Scientist: A tryptophan sits on a helix of our target, with arginines close by and histidines and a proline in the neighbouring loops. The protein is an IS110-like transposase N-terminal domain-containing protein from an Acidobacteriota bacterium.

The target sequence is: MIIIGVDYHPSFQQIAFVDTESGEYSERQLHHSEGEAEKFYSDLKRKGANVGMEATGHARWFERLLAELGFELWIGDPAEINARRVRKQKTDRKDAELLLKLMREDRFPRI

The starting minibinder, 65 residues long, is: NREILREFRDKLIEEYRYFIRTFRILIRKFRRDGSEESFQEIFENFEGFKQNILYEYRKRKRKLQ

Structure prediction before any mutation:
């Protein structure tokens, strides 16, 4: 199973993910206009995935994609996630890493 | 193909209605505070709408002959 922390923007997403069977950690950027996210997540259908992201109003298609693939999507409280952020390391990569870390430590502040 | 095209039309109408409702809210917010953040939300709403339509189109294009 793959666990994925997603820093979501309307046109792209930065992700941090780990394969729980191998322990392999990876990072990637997926641009939405060319269908990169659709391909990436569809290729995970057989392994399965748990996905975590902050609440947003701009991800309707992404929520539908994950639901159709049967993946669990955890929607996190932005204020609680921000309270756990390291101040001087606010980047898309670090935001995705934080979400993944909170999921793995069973500390993800689900709404 | 006729069922697929009807589903696509219905989804486009649904996405347009969601976009317009959100756009009206964001316009009112921007008129109240004039902030750069509120203005950026308007542009993000357009980008989100574009991505929603592109996704629905690609999904159905794969089903068509």

Colleague: That tryptophan is the target's Trp61, and the binder meets the site with two helices. Every structure and binding effect here comes from a prediction model, not an experiment.

Scientist: On the binder's second helix, Glu44 rests against target Pro10 and His58, and Lys59 pairs with target Glu68. What about glutamate 44 to aspartate with lysine 59 to serine?

Colleague: Predicted binding is essentially unchanged, so neither edit is kept. Aspartate touches the same residues, while serine loses the salt bridge, which appears dispensable here.

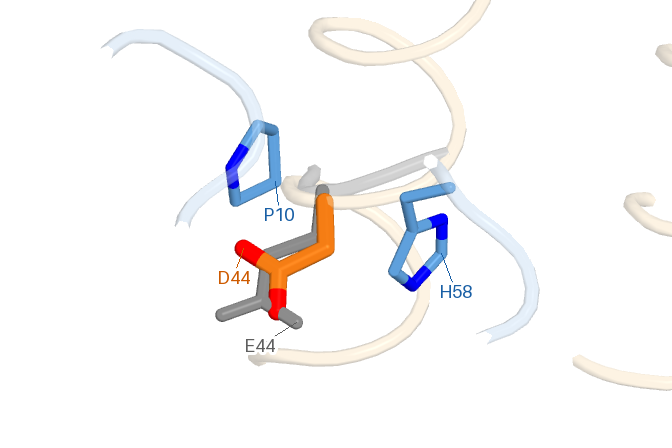
Glutamate 44 to aspartate by target Pro10 and His58, with the old side chain gray, the new one orange and target residues blue. Throughout, dashed lines are the polar contacts of just the one model drawn; the discussion ignores those that don't recur across predictions.

Scientist: Binder Gln51 lies against target His32 and hydrogen-bonds to target Ser33. Suppose we combine glutamine 51 to leucine with glutamate 44 to tyrosine?

Colleague: That variant is a poorer predicted binder, with no reliable placement on the target. Leucine's side chain cannot hydrogen-bond, and tyrosine may crowd the loops. Either could be responsible.

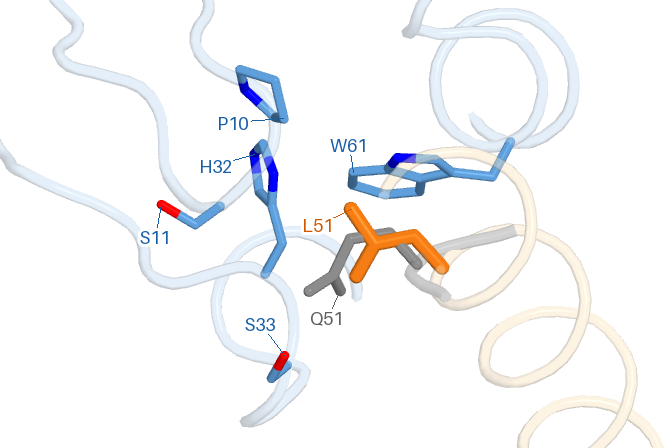
Glutamine 51 to leucine near target His32, Ser33 and Trp61.

Scientist: Binder Arg58 bonds to the backbone of target His32 and Ser33 and pairs with target Glu38. What if glutamine 51 to leucine comes with arginine 58 to lysine?

Colleague: We would expect a much weaker binder, and the pose is uncertain. Lysine keeps the charge but lacks arginine's broad array of hydrogen-bond donors, so both edits may loosen the hold on that loop.

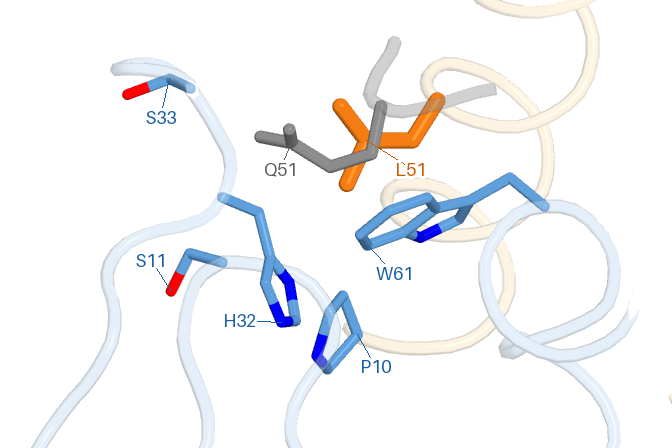
Glutamine 51 to leucine among target Pro10, His32 and Ser33.

Scientist: Binder Glu47 touches target Pro10 and Ser11, and binder Leu54 touches target Ser33. How do glutamate 47 to aspartate and leucine 54 to arginine fare?

Colleague: The prediction hardly moves, and the working design stays. Aspartate reaches only Pro10, while arginine still lies against Ser33, perhaps because its long stem can stand in for leucine.

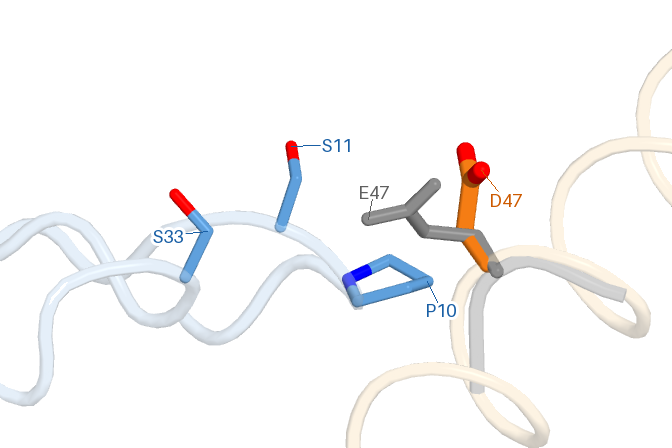
Glutamate 47 to aspartate near target Pro10, Ser11 and Ser33.

Scientist: Lys11, on the binder's first helix, sits near the like charge of target Arg64. Binder Gly48 grazes target Pro10 and His58. What of lysine 11 to glutamine with glycine 48 to serine?

Colleague: This is a better predicted binder and becomes the working design. Serine packs against target His58 and hydrogen-bonds to its backbone, while neutral glutamine only brushes Arg64. The new bond and the relief of repulsion could both help, though their shares are unknown.

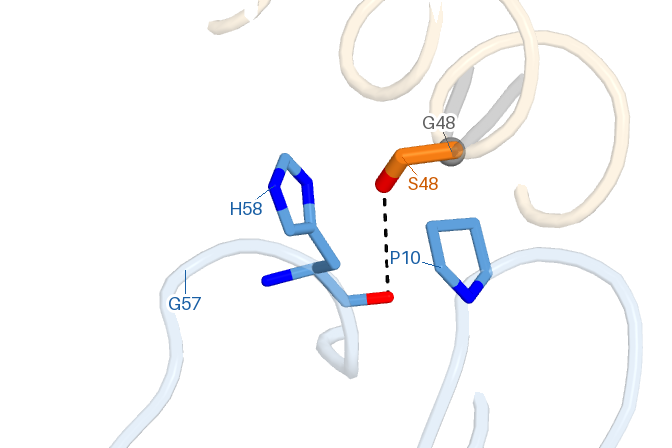
Glycine 48 to serine beside target Pro10, Gly57 and His58.

Scientist: Binder Glu56 forms a salt bridge with target Arg64. What happens with glutamate 56 to alanine plus glutamate 47 to lysine, beside target Pro10 and Ser11?

Colleague: It is expected to be a far weaker binder, and no trustworthy pose emerges. Removing both acids makes the binder more positive, which probably suits this arginine-bearing site badly.

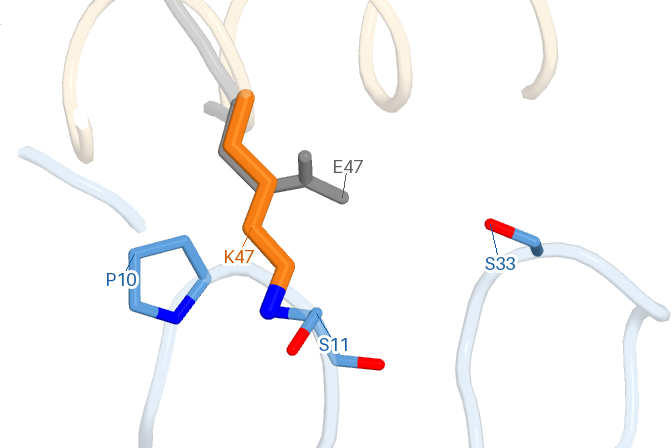
Glutamate 47 to lysine, laid onto the earlier design's pose, near target Pro10, Ser11 and Ser33.

Scientist: Binder Asn45 only skims target His58. How about asparagine 45 to leucine, with arginine 58 to histidine at the contact with target His32, Ser33 and Glu38?

Colleague: The result is a much poorer predicted binder. Leucine makes as little contact as asparagine did, and the new histidine holds nothing steadily. Being shorter and mostly uncharged, it probably cannot replace arginine's bonds.

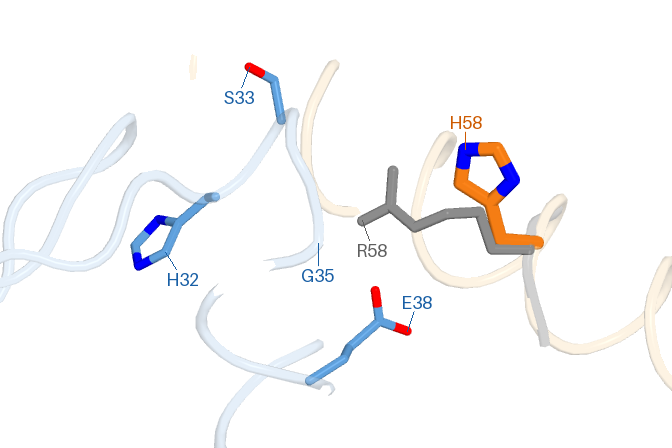
Arginine 58 to histidine near target His32, Ser33 and Glu38.

Scientist: Binder Lys50 has faint contact with target Ser33. What about lysine 50 to isoleucine, with glutamate 56 to arginine opposite target Arg64?

Colleague: Expect a far weaker binder, whose position is unresolved. An arginine facing Arg64 would turn attraction into repulsion, a plausible cause, although isoleucine may contribute.

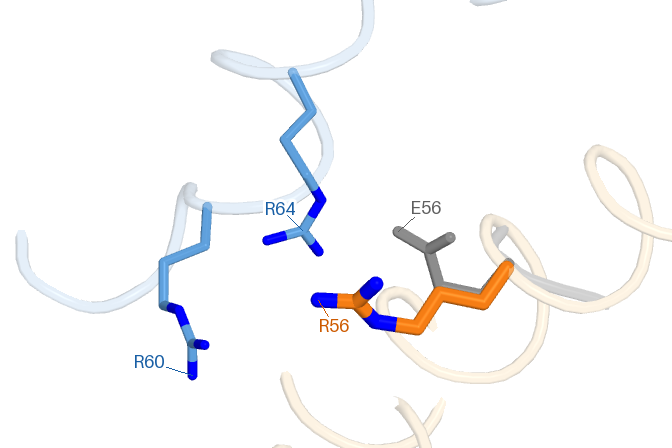
Glutamate 56 to arginine by target Arg60 and Arg64.

Scientist: Binder Glu15 pairs with target Arg60 and Arg64. Binder Tyr18 leans on that Arg60 and bonds to the backbone of target Gly57. What do glutamate 15 to glutamine and tyrosine 18 to phenylalanine do?

Colleague: They give a much poorer predicted binder. Phenylalanine keeps the packing but has no hydroxyl for Gly57, and glutamine loses the salt bridges. Shape alone seems insufficient here without the polar chemistry.

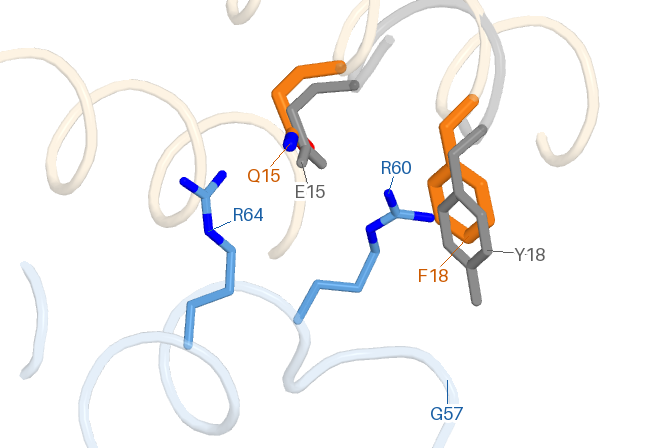
Tyrosine 18 to phenylalanine and glutamate 15 to glutamine near target Gly57, Arg60 and Arg64.

Scientist: Binder Tyr55 packs against target Glu38, Trp61 and Leu65 and bonds to target Glu68. Take tyrosine 55 to phenylalanine, with glutamine 51 to arginine beside target His32 and Ser33.

Colleague: That should be a far weaker binder, according to a prediction that cannot place it with confidence. Phenylalanine cannot make the bond to Glu68, and arginine may be too long for glutamine's niche.

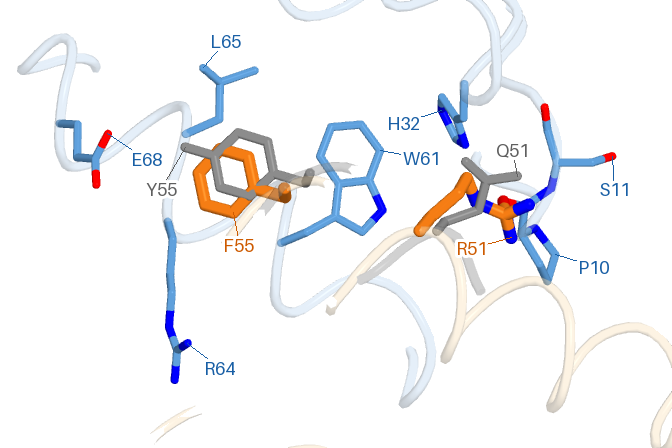
Tyrosine 55 to phenylalanine and glutamine 51 to arginine near target His32, Trp61, Leu65 and Glu68.

Scientist: And glutamate 15 to aspartate, facing the target's arginines, with glutamate 47 to glycine, facing its Pro10 and Ser11?

Colleague: This variant is a poorer predicted binder. Aspartate pairs only with Arg64, glycine loses the loop contact, and binder Gln51 shifts from target Ser33 toward His32 and Trp61. Glycine may also destabilize the helix.

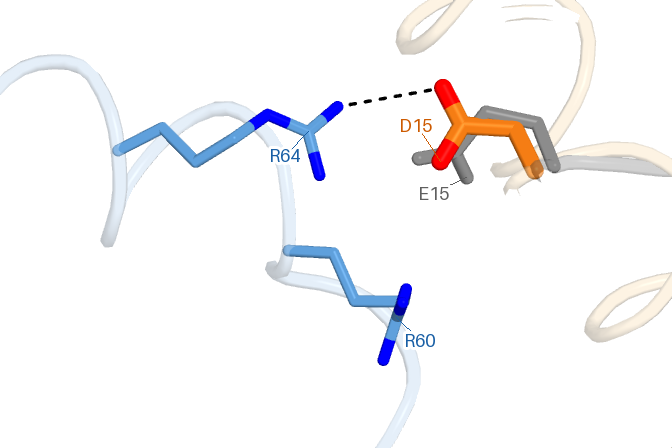
Glutamate 15 to aspartate by target Arg60 and Arg64.

Scientist: What if glutamate 15 to aspartate comes instead with lysine 50 to threonine, at the light contact with target Ser33?

Colleague: Predicted binding stays about level, so neither is adopted. Aspartate now pairs with both target arginines, and threonine makes no lasting contact. The shorter acid can apparently serve, which points toward glycine as the previous variant's problem.

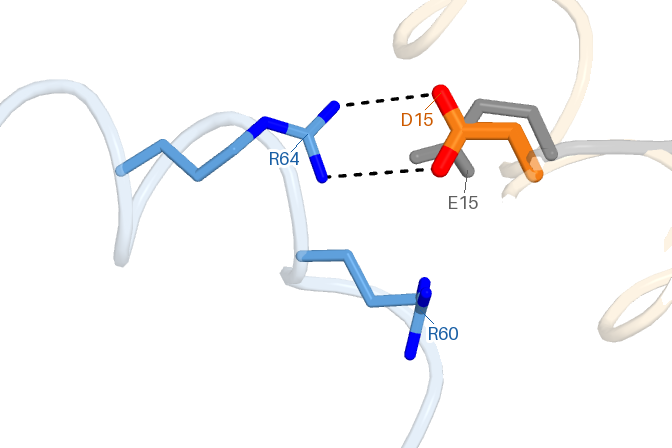
Glutamate 15 to aspartate opposite target Arg60 and Arg64.

Scientist: Binder Gln11 just brushes target Arg64. How does glutamine 11 to aspartate do alongside arginine 58 to histidine, by target His32, Ser33 and Glu38?

Colleague: It is expected to be a much weaker binder, with no dependable pose. An acid near Arg64 looks reasonable, but both variants with this histidine fare badly, so losing the binder's arginine is the likelier cause.

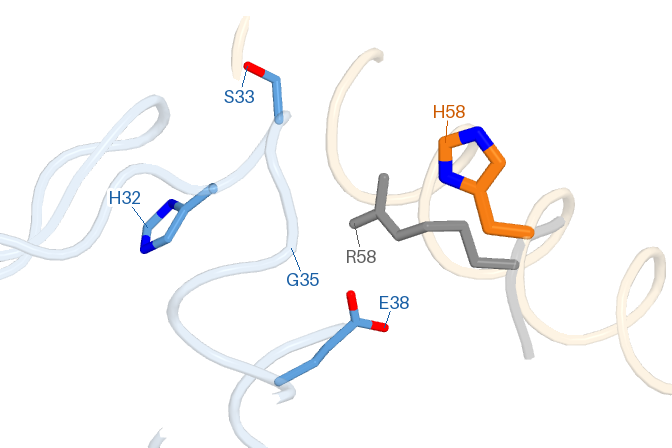
Arginine 58 to histidine beside target Ser33, Gly35 and Glu38.

Scientist: Consider glutamate 47 to leucine, at target Pro10 and Ser11, and lysine 50 to tryptophan, at the edge of target Ser33.

Colleague: Together they make a far poorer predicted binder. Leucine touches only Pro10, and tryptophan finds no steady partner. Binder Gln51 lets go of target Ser33, and binder Ser48 bonds to the side chain of target His58 instead of its backbone. Hydrophobic bulk may disturb this polar fit.

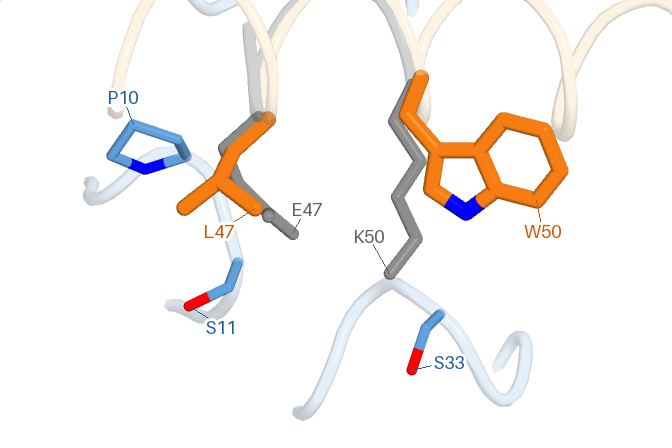
Glutamate 47 to leucine and lysine 50 to tryptophan near target Pro10, Ser11 and Ser33.

Scientist: Binder Thr22 and Phe39 have no steady contact with the target. What about threonine 22 to lysine and phenylalanine 39 to leucine?

Colleague: The pair is expected to be a stronger binder and joins the working design. Lysine only grazes target Gly57 and His58, and leucine stays off the interface, so the contacts do not explain the gain.

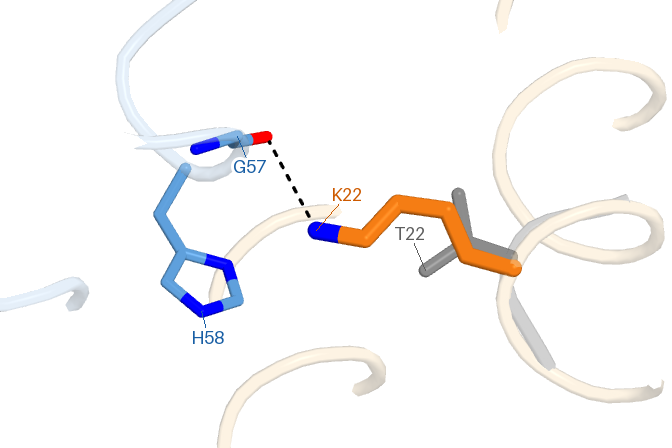
Threonine 22 to lysine near target Gly57 and His58.

Scientist: Binder Asn52 packs against target Trp61 and bonds to its backbone. What follows from asparagine 52 to leucine, with arginine 58 to tyrosine at target His32, Ser33 and Glu38?

Colleague: A much poorer predicted binder, without a credible pose. Tyrosine cannot form the salt bridge to Glu38, and leucine may fit awkwardly against Trp61.

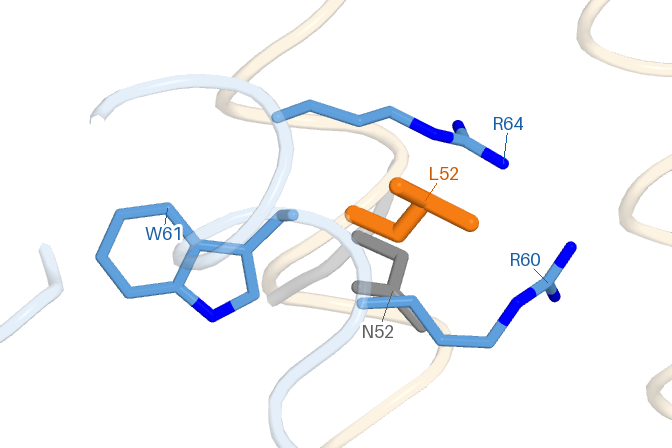
Asparagine 52 to leucine by target Arg60, Trp61 and Arg64.

Scientist: What about lysine 22 to arginine, near target Gly57 and His58, with glutamine 51 to asparagine, at target His32 and Ser33?

Colleague: Expected binding is much the same, and the working design stands. Arginine's contact is as slight as lysine's. Asparagine packs against His32 and bonds to the backbone of target Pro10 and Ser33, so a shorter amide seems adequate.

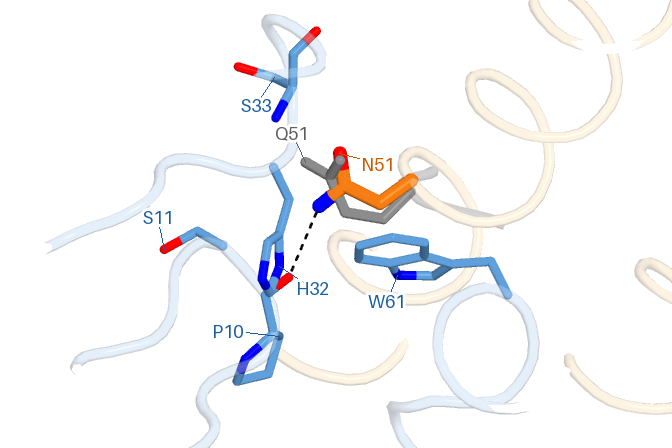
Glutamine 51 to asparagine near target Pro10, His32 and Ser33.

Scientist: Binder Glu44 now touches only target Pro10, and Asn52 still holds target Trp61. How do glutamate 44 to aspartate and asparagine 52 to serine fare?

Colleague: This variant is a better predicted binder, and both edits are kept. Aspartate packs against target Pro10 and His58. Serine gives up the backbone bond and barely meets target Arg60 and Trp61, while binder Gln51 gains contact with Trp61. Smaller side chains may let the helix settle closer, though neither edit is seen alone.

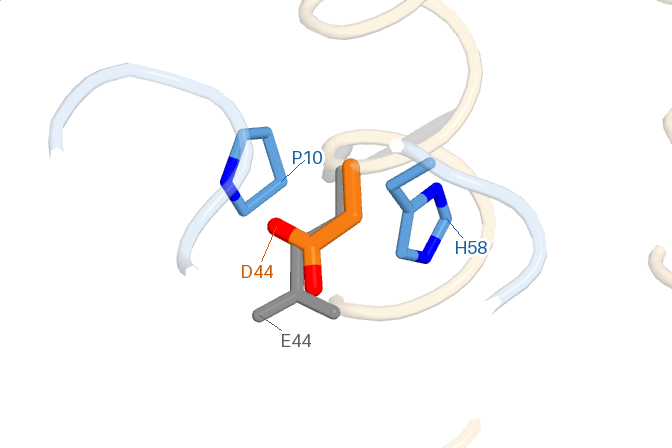
Glutamate 44 to aspartate against target Pro10 and His58.

Scientist: Which design is best overall?

Colleague: That last one, a far better predicted binder than the start, with a confidently modelled interface. It carries Gln11, Lys22, Leu39, Asp44, Ser48 and Ser52.

Its sequence is: NREILREFRDQLIEEYRYFIRKFRILIRKFRRDGSEESLQEIFDNFESFKQSILYEYRKRKRKLQ

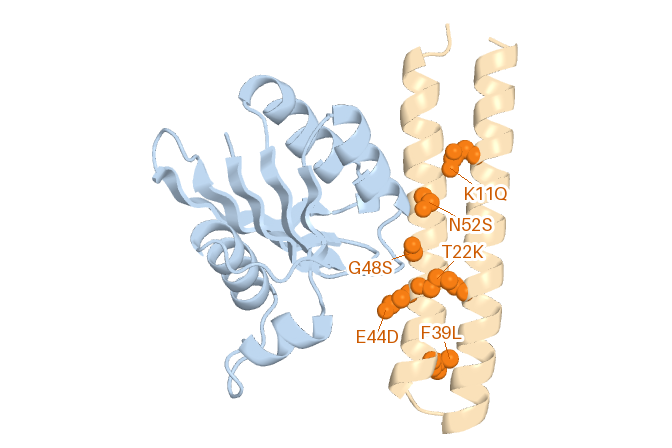
The final complex, with the target pale blue, the binder pale orange and side chains that differ from the start as orange spheres.

Scientist: So what does this target want from a binder?

Colleague: With the caution that every edit comes paired, the predictions favor a largely polar interface. They favor arginine at binder position 58 for target Glu38 and the His32 and Ser33 backbone, with an amide at 51 for the same loop. Acids at binder positions 15 and 56 suit target Arg60 and Arg64, with neutral glutamine nearby at 11. Tyrosines at 18 and 55 combine packing with hydrogen bonds to target Gly57 and Glu68. Along target Pro10, His58 and Trp61, the favored binder residues are acids at 44 and 47 and small serines at 48 and 52.

The predictions disfavor variants that replace binder Arg58, strip the tyrosine hydroxyls, put positive charge at 47 or 56, or trade polar contacts for hydrophobic bulk.